The starting design was an 81-residue helical minibinder directed against dihydroneopterin aldolase from Bacteroidaceae.

Target sequence: MKATDMYIIMKGIKLYAFHGVMEQERKIGANFIIDIKIKTDFSKAAISDSLEETISYADIFNDIRKEMEIPSQLLENVCQRICNRLFLSYSTIEYINIRLFKENPPMNSNSDTVGVEMNYER

Starting binder sequence: SLEVEREAERILEEAELEVESELALEMMREMIEQYKLGGMTETLLRLFRKSFSEQFEDDPVAQEYAERIYQIILEDIRANQ

The binder lay with its second and third helices against the target. Its Leu44, Leu47 and Phe48 covered an aromatic patch formed by target Tyr16 and Phe18. From helix 2, Glu30 and Gln34 also rested on Tyr16, and Gln34 hydrogen-bonded to target Asn31. On one flank, binder Ser51 hydrogen-bonded to the backbone of target Lys27; on the other, binder Thr41 and Thr43 met target Glu69. All structures and binding effects described here, however plausible, were computed rather than measured.

## Positions 43 and 47

With threonine 43 to asparagine and leucine 47 to isoleucine introduced, the binder's predicted affinity fell. Thr43 had rested against target Glu69 and Leu47 against target Phe18, but the mutant could not be placed reliably. Isoleucine branches nearer the backbone than leucine and may have fitted the helix less well, although neither swap was tested alone.

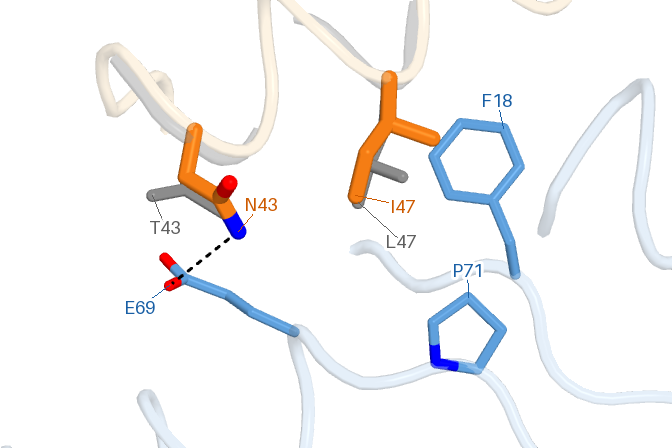
Thr43 to Asn and Leu47 to Ile beside target Phe18, Glu69 and Pro71, with old side chains gray, new ones orange and target residues blue. Throughout, dashed lines are the polar contacts of just the one model drawn; the text follows the consensus of the predictions, so the two can differ.

## Positions 39 and 55

Swapping glycine 39 to leucine and glutamine 55 to tyrosine was predicted to favor binding. Gly39, in a loop, had made no lasting contact, whereas leucine reached target Phe61. Gln55 had only grazed target Lys27 and Ile28; tyrosine lay against both and against target Gln24, to which it hydrogen-bonded. Binder Gln34 lost its bond to Asn31. The added packing probably outweighed that loss, though the share of each swap was unresolved. Both were carried forward.

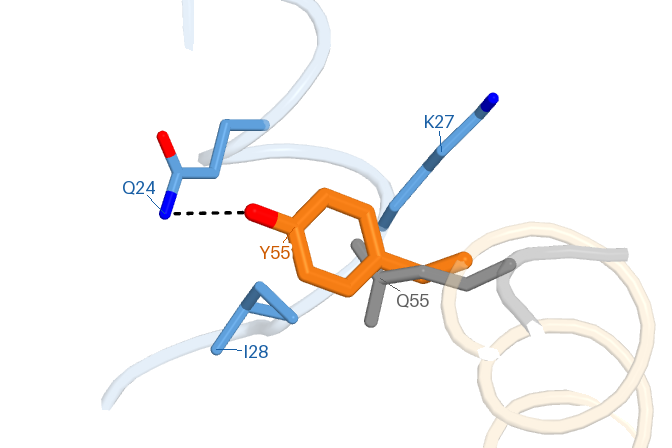
Gln55 to Tyr, with target Gln24, Lys27 and Ile28.

## Glycine at 47

Once leucine 47 was changed to glycine, the binder was expected to grip far more loosely than the best design so far. No dependable bound arrangement emerged. Glycine removed the side chain that had covered target Phe18, and its flexibility may also have weakened helix 3.

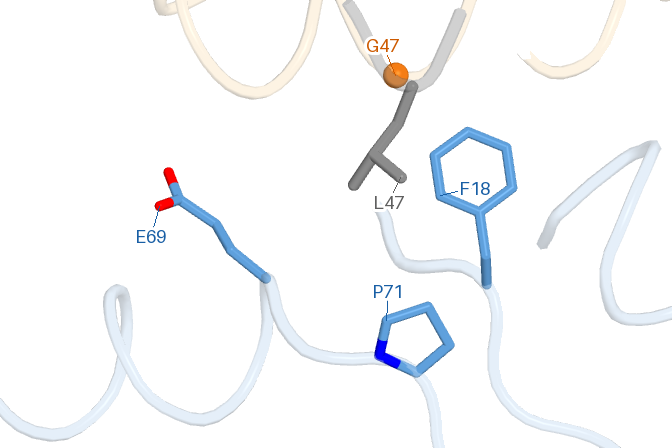
Leu47 to Gly, with target Phe18, Glu69 and Pro71.

## Tyrosine at 23

According to the prediction, the leucine 23 to tyrosine mutant bound about as well as the best design so far. Leu23, in helix 2, had touched target Ile28, while tyrosine found no steady partner. That contact therefore seemed to contribute little, and the swap was not kept.

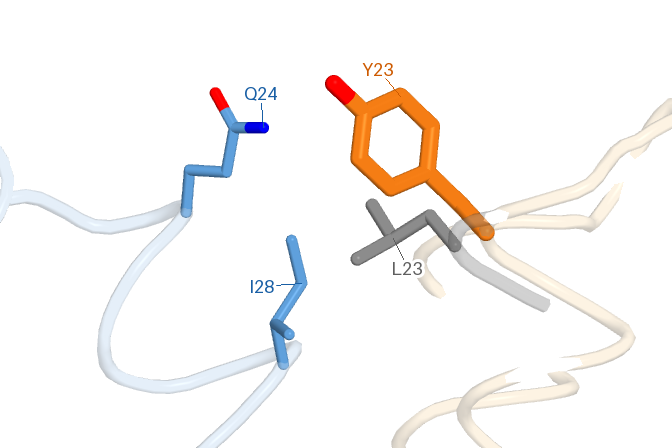
Leu23 to Tyr, with target Gln24 and Ile28.

## Arginine at 27

Methionine 27 to arginine probably made no real difference to the computed affinity. Arginine preserved the contact with target Ile28 and added a hydrogen bond to target Tyr16, but binder Tyr55 lost its bond to target Gln24. Gain and loss may have cancelled, and methionine stayed.

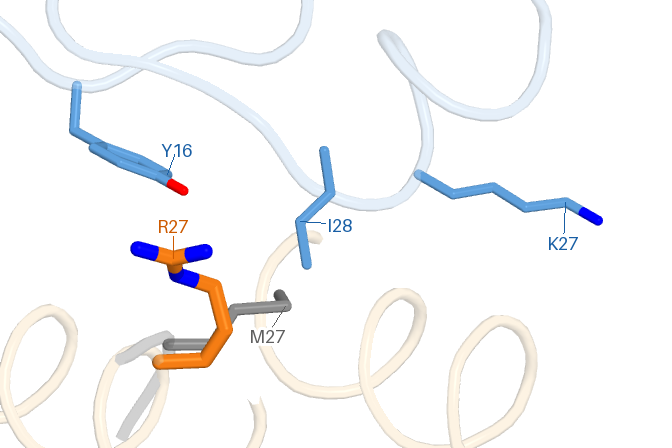
Met27 to Arg, with target Tyr16, Lys27 and Ile28.

## Arginine at 47

With leucine 47 to arginine introduced, the modelled affinity dropped below that of the best design so far. Arginine still met target Phe18 and also reached target Pro71. The wider reach did not help, plausibly because a charged group is costly to hold against two nonpolar side chains.

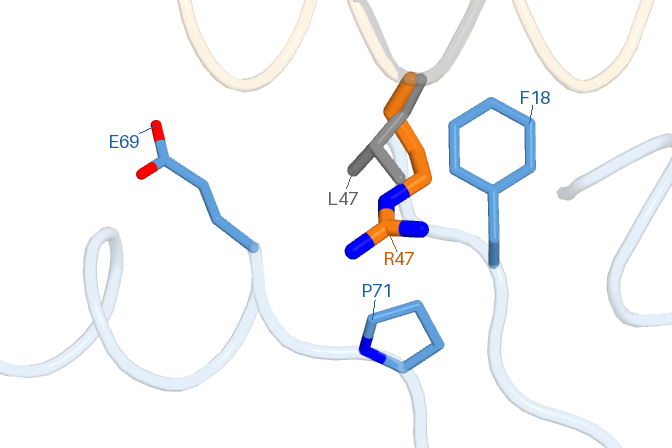
Leu47 to Arg, with target Phe18, Glu69 and Pro71.

## Alanine at 13

Glutamate 13 to alanine was neutral for predicted binding and was not adopted. The position lay in helix 1, away from the interface, and neither side chain made a persistent contact with the target.

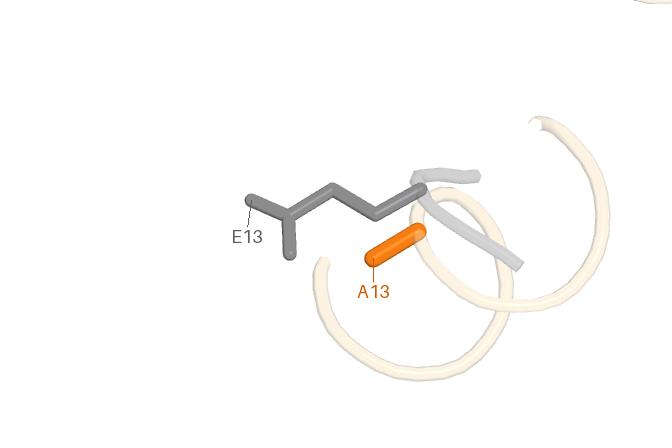
Glu13 to Ala, with no target residue near enough to be drawn.

## Methionine at 48

After the swap of phenylalanine 48 to methionine, the binder was predicted to hold the target more loosely than the best design so far. Both residues contacted target Tyr16 and Phe18, so the contacts alone did not explain the loss. A rigid, flat ring may have matched these aromatic partners better than a flexible chain.

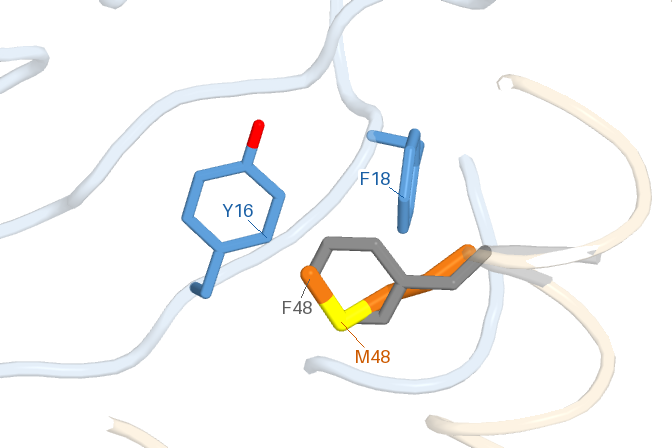
Phe48 to Met, with target Tyr16 and Phe18.

## Glutamine at 47

In the prediction, the leucine 47 to glutamine mutant bound worse than the best design so far. Glutamine remained against target Phe18, but offered a polar amide where leucine had offered hydrocarbon. Together with the arginine result, this suggested that the ring preferred a nonpolar neighbor.

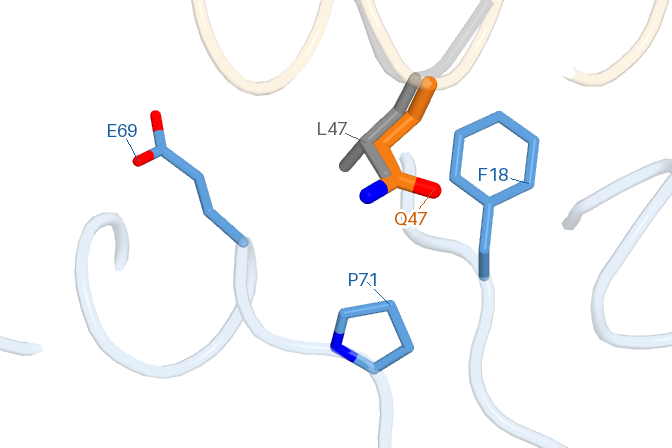
Leu47 to Gln, with target Phe18, Glu69 and Pro71.

## Positions 27 and 30

For methionine 27 to serine with glutamate 30 to leucine, the calculation pointed to a large loss in affinity. Met27 had touched target Ile28, while Glu30 had lain on target Tyr16 and, in the best design so far, hydrogen-bonded to target Asn31. The mutant's placement was uncertain. Serine has less reach than methionine, and leucine's side chain cannot hydrogen-bond, so either swap could have been responsible.

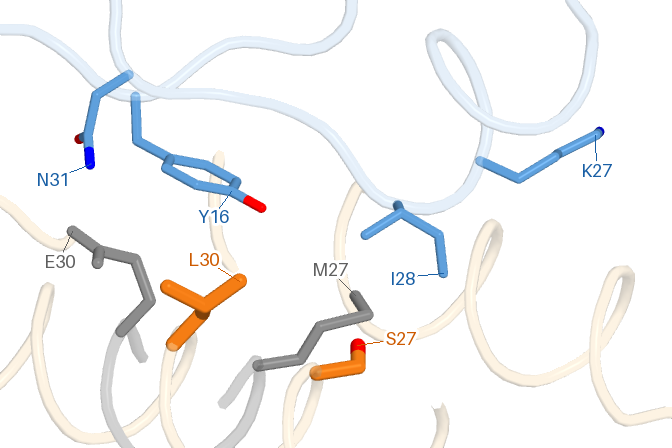
Met27 to Ser and Glu30 to Leu, with target Tyr16, Lys27, Ile28 and Asn31.

## Arginine at 48

With phenylalanine 48 to arginine introduced, the predicted affinity fell steeply. Phenylalanine had engaged both target Tyr16 and Phe18, and with arginine no convincing complex was obtained. Burying a charge in the middle of this patch was probably much more disruptive than the nonpolar methionine had been.

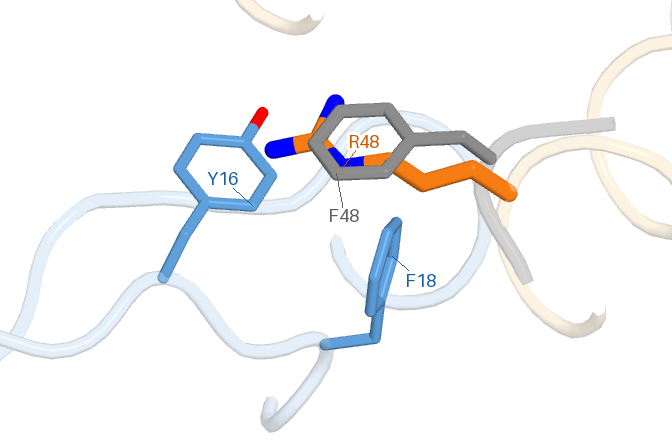
Phe48 to Arg, with target Tyr16 and Phe18.

## Isoleucine at 55

Tyrosine 55 to isoleucine was favorable for modelled binding. Isoleucine gave up target Gln24 but stayed against target Lys27 and Ile28. Binder Glu54 gained a salt bridge to Lys27, while binder Met27 lost touch with Ile28. The compact side chain may have retained the useful nonpolar packing while letting the charged pair meet. This mutant became the best design so far.

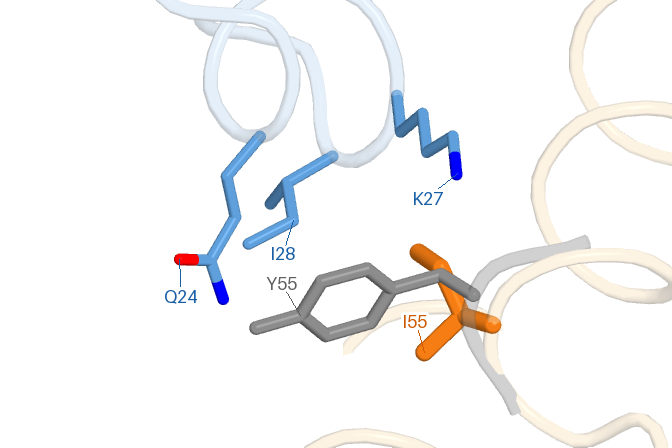
Tyr55 to Ile, with target Gln24, Lys27 and Ile28.

## Positions 39 and 51

Once leucine 39 to isoleucine and serine 51 to aspartate were made, the expected grip was far looser than that of the best design so far. Leu39 had leaned on target Phe61, and Ser51 had bonded to the backbone of target Lys27. The mutant had no well-defined position on the target, and this result alone could not separate altered loop packing from the added charge.

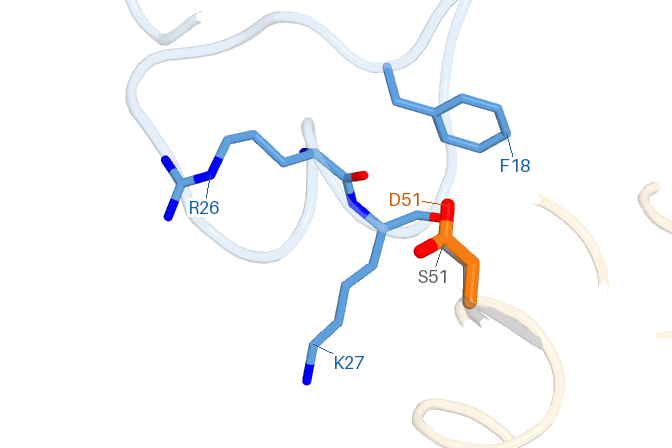
Ser51 to Asp, with the mutant laid onto the earlier design's pose beside target Phe18, Arg26 and Lys27.

## Glutamine at 54

The glutamate 54 to glutamine mutant was predicted to bind worse than the best design so far. Glutamine still lay along target Lys27 but could not form the salt bridge, and binder Ile55 lost contact with target Ile28. Because glutamate and glutamine are almost the same size, the charge was the likely difference.

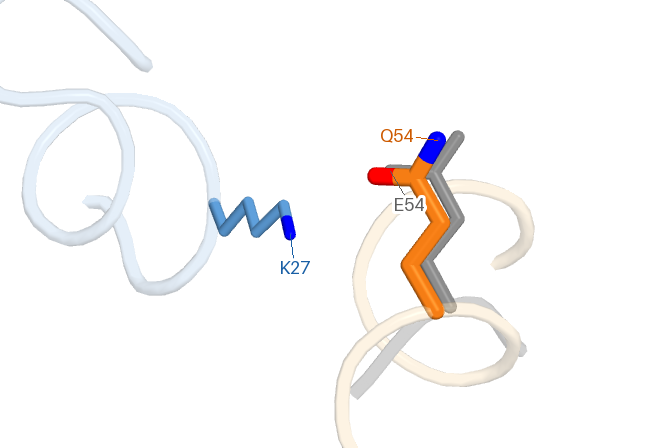
Glu54 to Gln, with target Lys27.

## Positions 34 and 48

Glutamine 34 to tryptophan, paired with phenylalanine 48 to leucine, appeared to cost a great deal of computed affinity. Both original residues had contacted target Tyr16, and Phe48 also target Phe18; the mutant yielded no trustworthy arrangement. Tryptophan may have crowded Tyr16, or leucine may have left the aromatic patch underfilled.

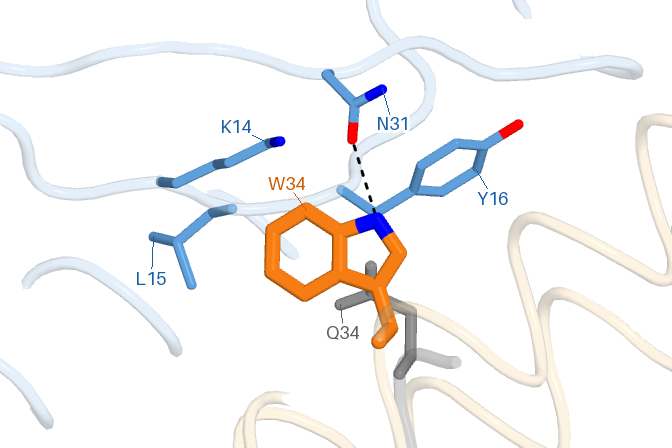
Gln34 to Trp, with target Lys14, Leu15, Tyr16 and Asn31.

## Aspartate at 51

With serine 51 to aspartate introduced alone, the predicted affinity fell sharply. Serine had sat against target Lys27 and bonded to its backbone, whereas the mutant again could not be positioned with confidence. A larger, charged group probably fitted badly so near the target's main chain. This swap sufficed to account for the earlier paired loss, leaving the effect of Ile39 unknown.

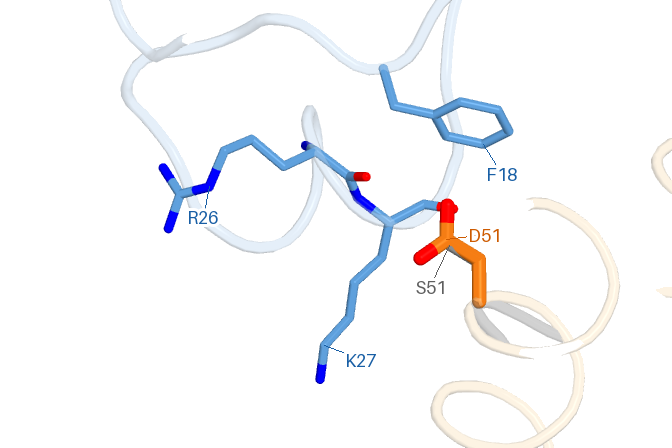
Ser51 to Asp alone, superimposed on the earlier design's pose, with target Phe18, Arg26 and Lys27.

## Tyrosine at 41

Threonine 41 to tyrosine was computed to be unfavorable for binding. From its loop, threonine had touched target Arg65 and Glu69 and hydrogen-bonded to the latter. Tyrosine kept only Arg65, and the salt bridge from binder Glu54 to target Lys27 also disappeared. The ring probably carried its hydroxyl too far out to serve Glu69.

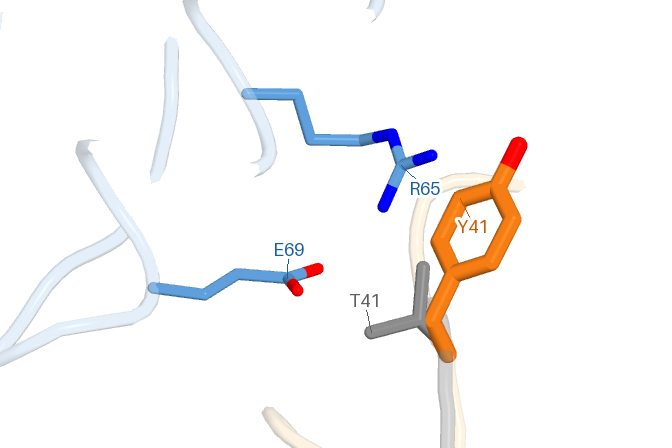
Thr41 to Tyr, with target Arg65 and Glu69.

## Glycine at 51

Once serine 51 was swapped to glycine, the binder was predicted to grip far more tightly than the best design so far. Glycine lost the hydrogen bond to target Lys27 and only brushed that residue. Binder Met27 regained target Ile28, while binder Thr41 parted from target Arg65. These contacts did not readily explain so large a gain, but removing the side chain may have let the helix settle closer, consistent with the poor showing of aspartate. The swap was kept.

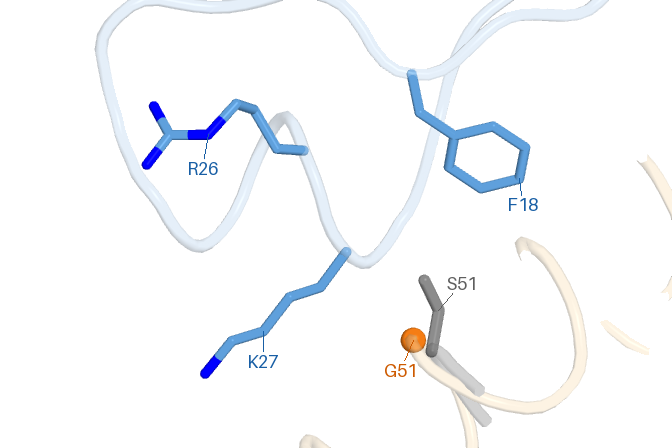
Ser51 to Gly, with target Phe18, Arg26 and Lys27.

## What the predictions favored

The best design overall carried Leu39, Gly51 and Ile55, and was predicted to bind far better than the start.

Its sequence was: SLEVEREAERILEEAELEVESELALEMMREMIEQYKLGLMTETLLRLFRKGFSEIFEDDPVAQEYAERIYQIILEDIRANQ

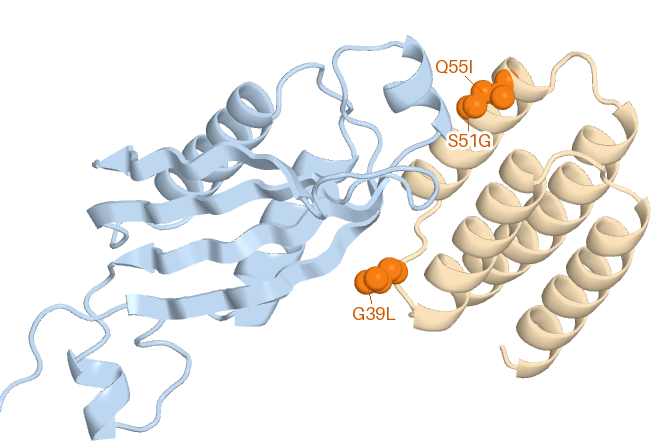
The whole final complex, with the target pale blue, the binder pale orange and the side chains that differ from the start as orange spheres.

The predictions favored a nonpolar center over target Tyr16 and Phe18, supplied by binder Leu44, Leu47 and Phe48. Position 48 did best with an aromatic ring, and position 47 with leucine; polar or charged replacements were penalized, as was removing the side chain at 47. Binder Glu30 and Gln34 bordered Tyr16, but were changed only in pairs with other residues, so their individual requirements remained open.

Around target Lys27 and Ile28, the preferred combination was glycine at binder position 51, a negative charge at 54 and a compact hydrophobic residue at 55. Placement of the charge mattered, since aspartate at 51 was strongly disfavored. On the opposite flank, the predictions favored the short hydroxyl-bearing Thr41 beside target Glu69, and Leu39 against target Phe61, although the benefit of that leucine was never isolated. Binder positions 13, 23 and 27 tolerated the single swaps tried.

Adding hydrogen bonds was a poor guide, as every accepted mutant gave one up. The predictions instead favored a close nonpolar fit, with charge kept off the aromatic patch and placed where an opposite charge could meet it.